# Nanobody variants against an acyl carrier protein

The target was the acyl carrier protein of *Rhizobium radiobacter*.

Target sequence: MNTPDINGAIQNILVEHLYVECKPEDIGLSDSLRADLGVDSLGFVELKEQVEKTFGIVIPDSDFTPDNFATVETVAKLVTKKLGEN

Starting nanobody, numbered sequentially along the chain: QVQLQESGGGLVQPGGSLRLSCAASGLTFDVVAMSWYRQAPGKERELVATTFVAVNLTQYADSVKGRFTISRDNAKNTVSLQMNSLKPEDTAVYYCNLRGRRGGRFEQYWGQGTQVTVSS

A model of the two together, with the target as the first chain:
Amino acid sequence: MNTPDINGAIQNILVEHLYVECKPEDIGLSDSLRADLGVDSLGFVELKEQVEKTFGIVIPDSDFTPDNFATVETVAKLVTKKLGEN
Amino acid sequence: QVQLQESGGGLVQPGGSLRLSCAASGLTFDVVAMSWYRQAPGKERELVATTFVAVNLTQYADSVKGRFTISRDNAKNTVSLQMNSLKPEDTAVYYCNLRGRRGGRFEQYWGQGTQVTVSS
């Protein structure tokens, strides 16, 4: 699987649904969602729900963690993991 | 009742090509993703390729990138996998998978599989 395709979808979610104020392509894959992009607690809930909806996966509470939702890259790795788990 | 029917598997020489097809019927929900997985004897099932309906993305396993192409026909609810430059390590049972949503619930369905054998 190719992480950049999933990365782009997550960047779009951040801009379109969480209203991060920049172009999707300008979001660095390692930018801190909380510190660099200003995502707050309600924003993380919205991000989780939009990721689940977009990729057809379930993210249980055990995976809804600060480490997994730290950056676009870590969220993309989580998505890839959930798609592979069947 | 949702049913997934795979076809197109078979025996092929290394370097050859096959096209797998999966037709979905009985759908009563919004399709989110259509995927191909494979399982070789003694190995865990692995994701091969996925196409996402709403965001128009395709993803491939690194081992097949550049050789396999996933495509879908939304009108026919069909997903296909064009497999070129086949290698012995591509030998596996290939499964069609469909992910969807119904009223906020996630659903996942599997086909019964089609055997692909690449002789060495």
């Amino acid at each position: 699987m190719n992480t950049p395709d999933i990365n782009g979808a997550i960047q779009n979610i951040l801009v379109e649904h969480l209203y991060v104020e920049c172009k999707p392509e300008d979001i660095g894959l390692s930018d801190s969602l909380r510190a660099d992009l200003g995502v707050d607690s309600l924003g993380f809930v919205e991000l989780k729900e939009q990721v689940e909806k977009t990729f057809g996966i379930v993210i249980p509470d055990s995976d809804f963690t600060p480490d997994n939702f730290a950056t676009v890259e870590t969220v993309a790795k989580l998505v890839t993991k959930k798609l592979g788990e069947n | 009742q949702v049913q997934l029917q795979e076809s197109g598997g078979g025996l092929v020489q290394p370097g050859g090509s096959l096209r797998l097809s999966c037709a979905a019927s009985g759908l009563t929900f919004d399709v989110v993703a259509m995927s191909w997985y494979r399982q070789a004897p003694g190995k865990e099932r692995e994701l091969v390729a996925t196409t996402f309906v709403a965001v128009n993305l395709t993803q491939y396993a690194d081992s097949v990138k550049g050789r396999f192409t996933i495509s879908r026909d939304n009108a026919k609810n069909t997903v296909s996998l064009q497999m070129n430059s086949l290698k012995p390590e591509d030998t596996a049972v290939y499964y069609c998978n469909l992910r969807g949503r119904r009223g906020g619930r996630f659903e996942q369905y599997w086909g019964q599989g089609t055997q692909v054998t690449v002789s060495s």

All structures and outcomes here were predicted by a model, not measured experimentally.

## Val32 to Thr and Leu57 to Met

In predicted binding, this pair of changes was a large step backward from the starting design. Val32, in CDR1, had rested against target Phe55 and Gly56, and Leu57, in CDR2, against target Asp5. The variant could not be placed reliably, and neither change could be blamed alone.

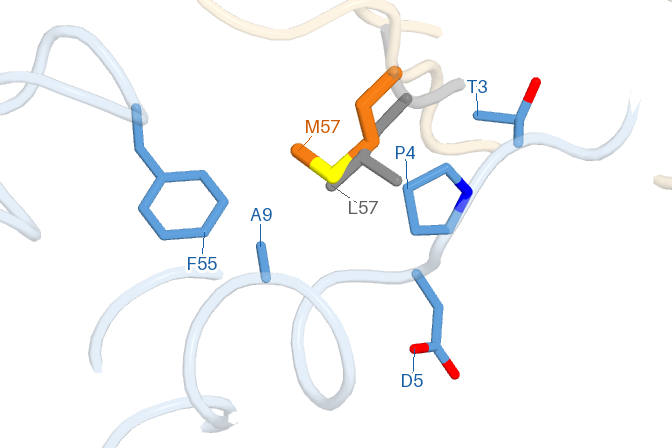
Leu57 to Met, with the old side chain gray, the new one orange, and target residues including Pro4, Asp5 and Phe55 blue. Dashes in these pictures mark polar contacts in a single prediction; only those that persist from model to model count as bonds in the text.

## Arg99 to Trp

Modeling suggested that Arg99 to Trp greatly loosened binding. This CDR3 arginine had lain against target Gly56 and Leu83, hydrogen bonding to their backbones. No dependable pose emerged, but a rigid indole probably could not reproduce those bonds.

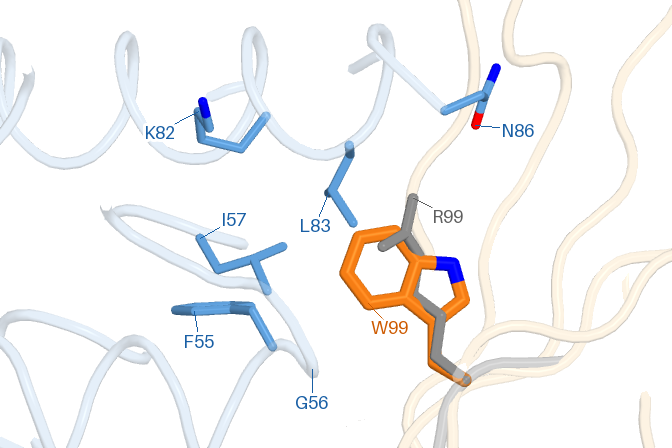
Arg99 to Trp, laid onto the earlier design's pose near target Gly56 and Leu83.

## Phe52 to Asp

With Phe52 changed to Asp, the computed association was strongly disfavored relative to the starting design. The CDR2 ring had met target Phe55 and Leu83. The variant's placement was uncertain, though burying a carboxylate against such nonpolar residues would likely be costly.

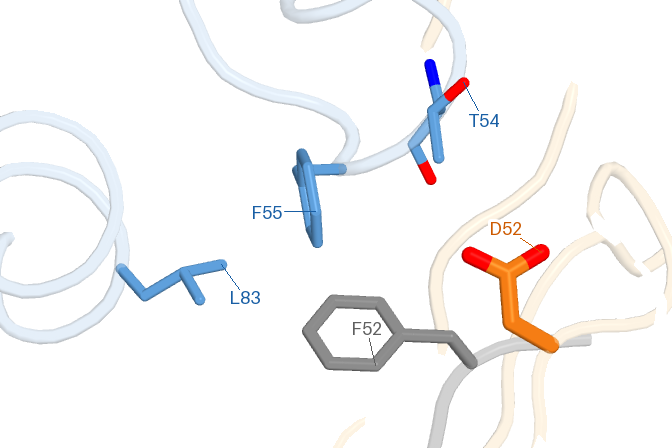
Phe52 to Asp beside target Thr54, Phe55 and Leu83.

## Gln108 to Ala

Gln108 to Ala was a probable impairment, and a severe one. This CDR3 glutamine had only grazed target Asn86, yet without it the model found no convincing complex. So faint a contact did not explain the loss.

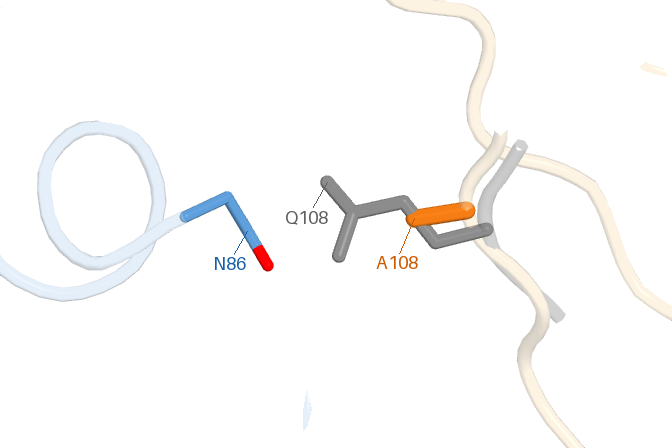
Gln108 to Ala near target Asn86.

## Arg99 to Lys

For expected binding, Arg99 to Lys was a major setback from the starting design, and it left the pose unresolved. Lysine kept the positive charge, so the arginine's value probably lay in its reach and its branched hydrogen-bonding group, which spanned the backbones of target Gly56 and Leu83.

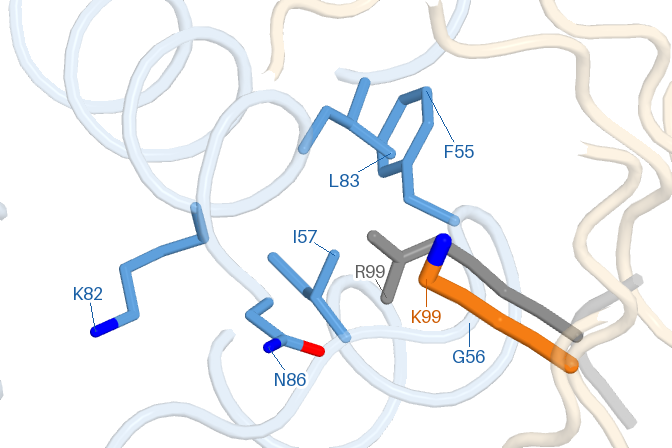
Arg99 to Lys among target residues including Gly56 and Leu83.

## Gln108 to His

The model indicated that Gln108 to His weakened binding, though less drastically than alanine had. The glutamine's light touch on target Asn86 offered little explanation, and the histidine's contacts could not be established. The starting sequence remained the working design.

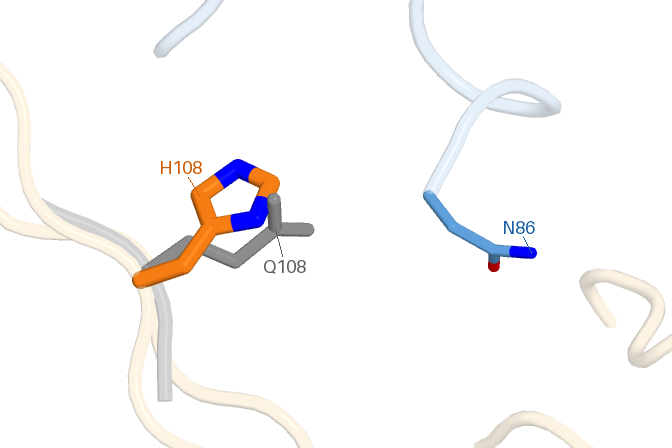
Gln108 to His near target Asn86.

## Val32 to Leu

For the binder carrying Val32 to Leu, predicted association was favored over the working design, and the change was carried forward. Leucine kept the contact with target Gly56 and traded Phe55 for Lys53, perhaps because its extra length reached the lysine's aliphatic stem. The gain came even though target Gly56 lost its hydrogen bond from binder Arg99 and its contact with binder Phe106.

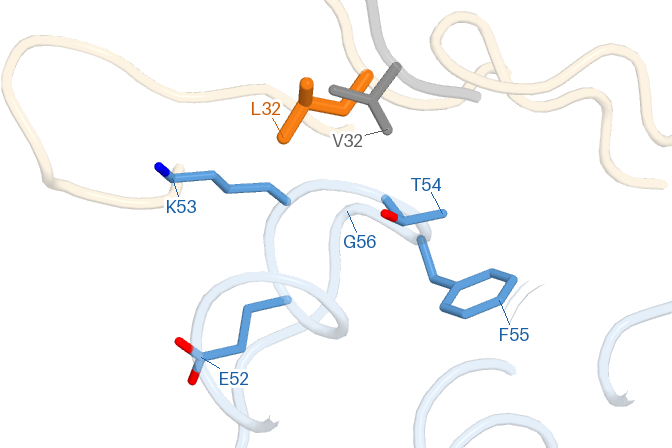
Val32 to Leu alongside target Glu52 through Gly56.

## Phe106 to Ile

Phe106 to Ile was a probable improvement, and it joined Leu32 in the working design. The CDR3 phenylalanine had touched target Glu52, Lys53 and Val58. Isoleucine gave up Lys53 but added target Gly56 and Ile57, while binder Arg99 regained its bond to the Gly56 backbone. The smaller, branched side chain seemed to fit this target loop more closely.

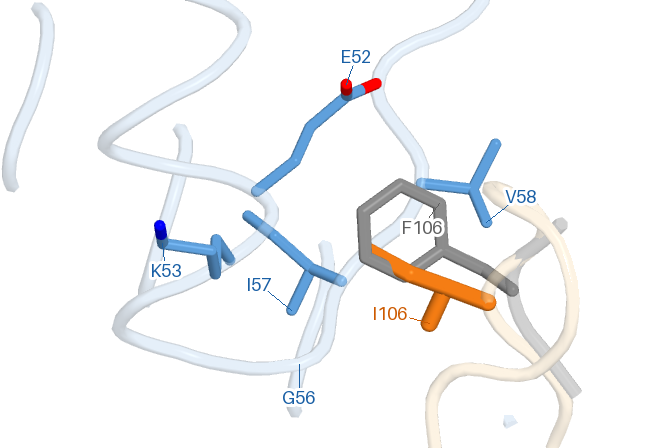
Phe106 to Ile with target Glu52, Lys53, Gly56, Ile57 and Val58.

## Thr58 to Gly and Ile106 to Met

In computed binding, these changes together fell far behind the working design. Thr58, in CDR2, had made no consistent target contact, whereas Ile106 had fitted against target Glu52 and Gly56 through Val58. No trustworthy pose remained. Glycine might have loosened CDR2, or methionine spoiled that fit, but the effects could not be separated.

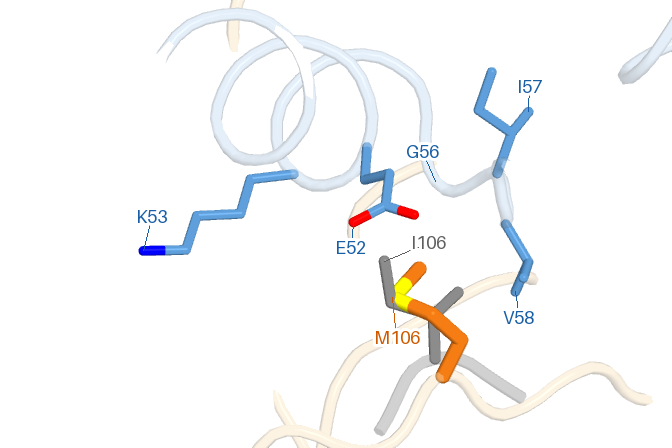
Ile106 to Met near target Glu52, Gly56, Ile57 and Val58.

## Val55 to Leu

The modeled complex suggested that Val55 to Leu bound much more loosely than the working design. Both side chains, in CDR2, leaned on target Thr54, so the contacts did not account for the difference.

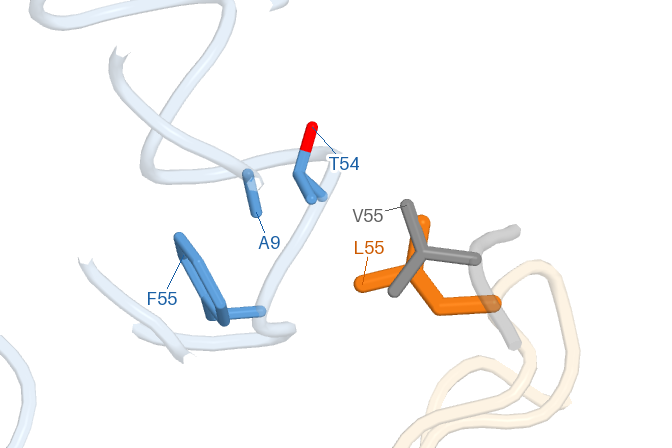
Val55 to Leu with target Ala9, Thr54 and Phe55.

## Arg101 to Tyr

With Arg101 changed to Tyr, predicted association was on par with the working design, which kept its arginine. That CDR3 residue had sat against target Lys53, bringing like charges together. Tyrosine preserved the contact without the charge, so relieving the repulsion was apparently not enough.

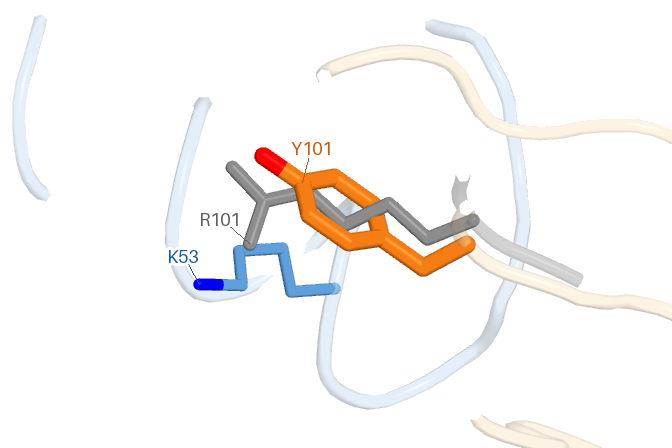
Arg101 to Tyr beside target Lys53.

## Leu32 to Thr and Arg99 to Leu

Together, these changes were predicted to impair binding badly. Leu32 had contacted target Lys53 and Gly56, and Arg99 had bonded to the target backbone at Gly56 and Leu83, which a leucine side chain cannot do. The variant had no reliable placement, and either change could have been responsible.

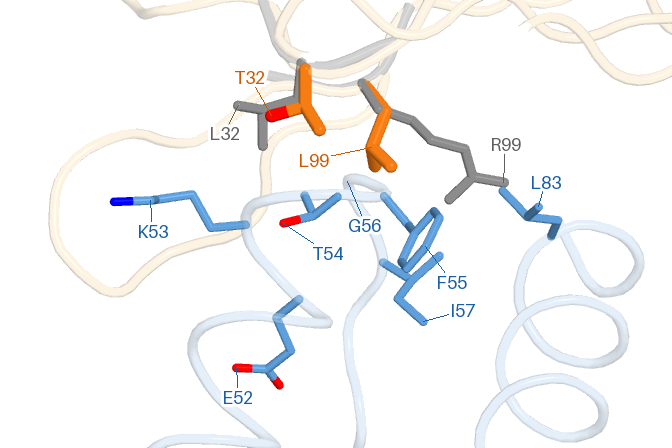
Leu32 to Thr and Arg99 to Leu, laid onto the earlier design's pose near target Lys53, Gly56 and Leu83.

## Leu32 to Gln

In terms of modeled binding, Leu32 to Gln was a long step back from the working design. Glutamine still met target Gly56 but replaced the packing against Lys53 with a hydrogen bond to its backbone, and binder Ile106 lost target Glu52. The new bond presumably did not repay the lost packing and the cost of desolvating an amide.

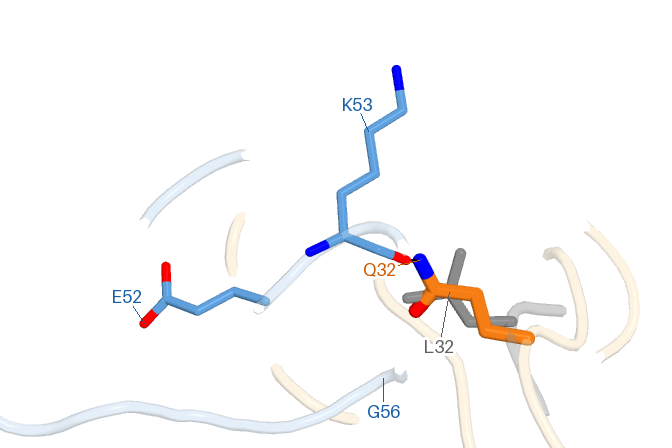
Leu32 to Gln with target Glu52, Lys53 and Gly56.

## Ile106 to Leu

The predicted complex pointed to much weaker binding for Ile106 to Leu than for the working design. Leucine retained target Glu52, Ile57 and Val58 but lost Gly56. Since the side chains are isomers, the position of the branch probably mattered more than size or hydrophobicity.

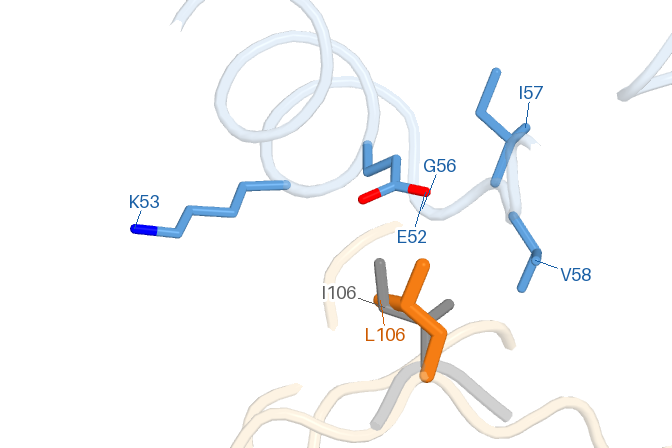
Ile106 to Leu beside target Glu52, Gly56, Ile57 and Val58.

## Arg99 to Ser

For the binder carrying Arg99 to Ser, computed association was heavily disfavored against the working design. Serine kept the contact and backbone hydrogen bond at target Gly56, but lost Leu83, and the pose shifted. It was probably too short to bridge these separate stretches of the target.

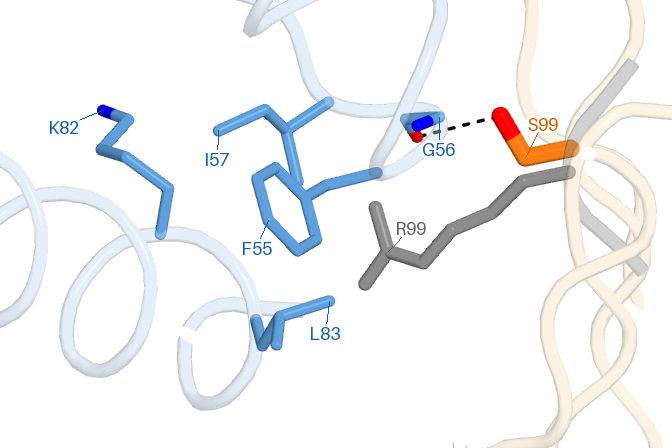
Arg99 to Ser with target residues including Gly56 and Leu83.

## Thr58 to Pro

Thr58 to Pro was a probable impairment, by a wide margin. Where threonine had lacked a steady partner, proline brushed target Met1. Binder Leu47 gained packing against target Leu83 as Arg99 lost it, and binder Ile106 lost target Ile57. These scattered effects suggested that position 58 acted indirectly, through the conformation of CDR2.

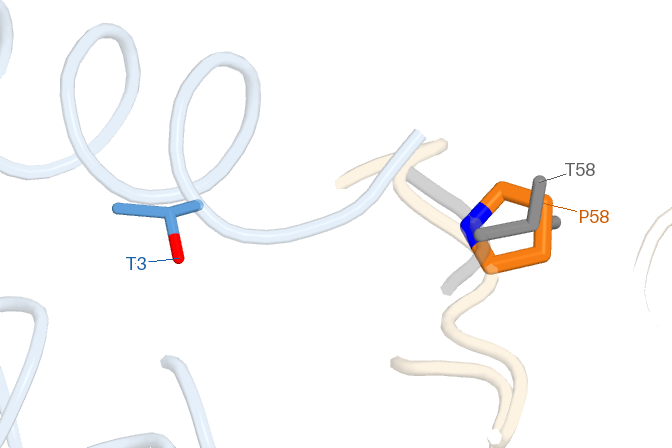
Thr58 to Pro near target Thr3.

## Leu32 to Asn

In expected binding, Leu32 to Asn was a steep decline from the working design. Like glutamine, asparagine stayed against target Gly56 and exchanged Lys53 packing for a backbone hydrogen bond, while binder Ile106 lost target Glu52. The repetition strengthened the case for a nonpolar side chain here.

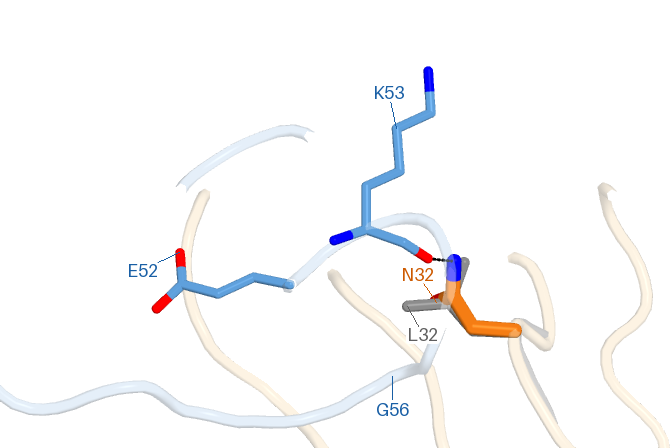
Leu32 to Asn with target Glu52, Lys53 and Gly56.

## Phe29 to Leu and Arg101 to Glu

The modeled complex suggested that this pair tightened binding over the working design, and both changes were kept. Position 29, in CDR1, had no persistent target contact before or after. Glu101 only skimmed target Lys53, where arginine had pressed against it. Reversing the charge near that lysine plausibly helped, but no salt bridge appeared, and neither change was tested alone.

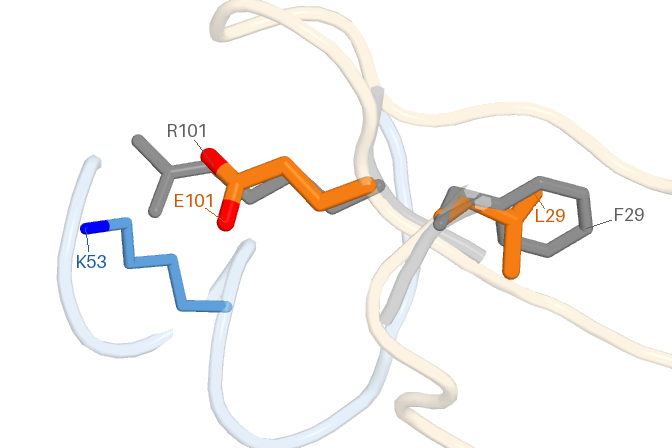
Phe29 to Leu and Arg101 to Glu, with target Lys53.

## What the predictions favor for this target

The best design combined Phe29 to Leu, Val32 to Leu, Arg101 to Glu and Phe106 to Ile. Its interface was modeled with confidence, and it was predicted to bind far better than the start.

Final sequence: QVQLQESGGGLVQPGGSLRLSCAASGLTLDVLAMSWYRQAPGKERELVATTFVAVNLTQYADSVKGRFTISRDNAKNTVSLQMNSLKPEDTAVYYCNLRGERGGRIEQYWGQGTQVTVSS

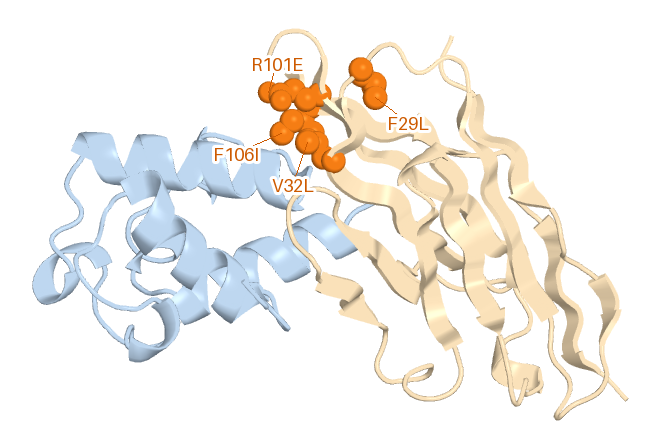
The whole final complex, with the target pale blue, the binder pale orange, and side chains that differ from the start as orange spheres.

The predictions favored a binder that covered target Glu52 through Val58 and reached across to Leu83. Binder Arg99 made that bridge through backbone hydrogen bonds, and Lys, Ser and Trp were all poor substitutes. Around it, the model preferred nonpolar side chains of particular shapes: Leu at 32 over Val or an amide, Ile at 106 over Phe or Leu, Val at 55 over Leu, and Phe at 52 over Asp.

At the edges, framework Tyr37 hydrogen bonded to the target's Leu83 backbone, framework Arg45 and Trp110 met target Asn86, and binder Leu57 and Gln59 lay against the target's N-terminal region, though none was varied alone. Glu101 was favored in company with Leu29.

The predictions argued against exchanging packing at position 32 for a hydrogen bond, against assuming that similar hydrophobic residues were interchangeable, and against disturbing binder Thr58 or Gln108 merely because they made little contact.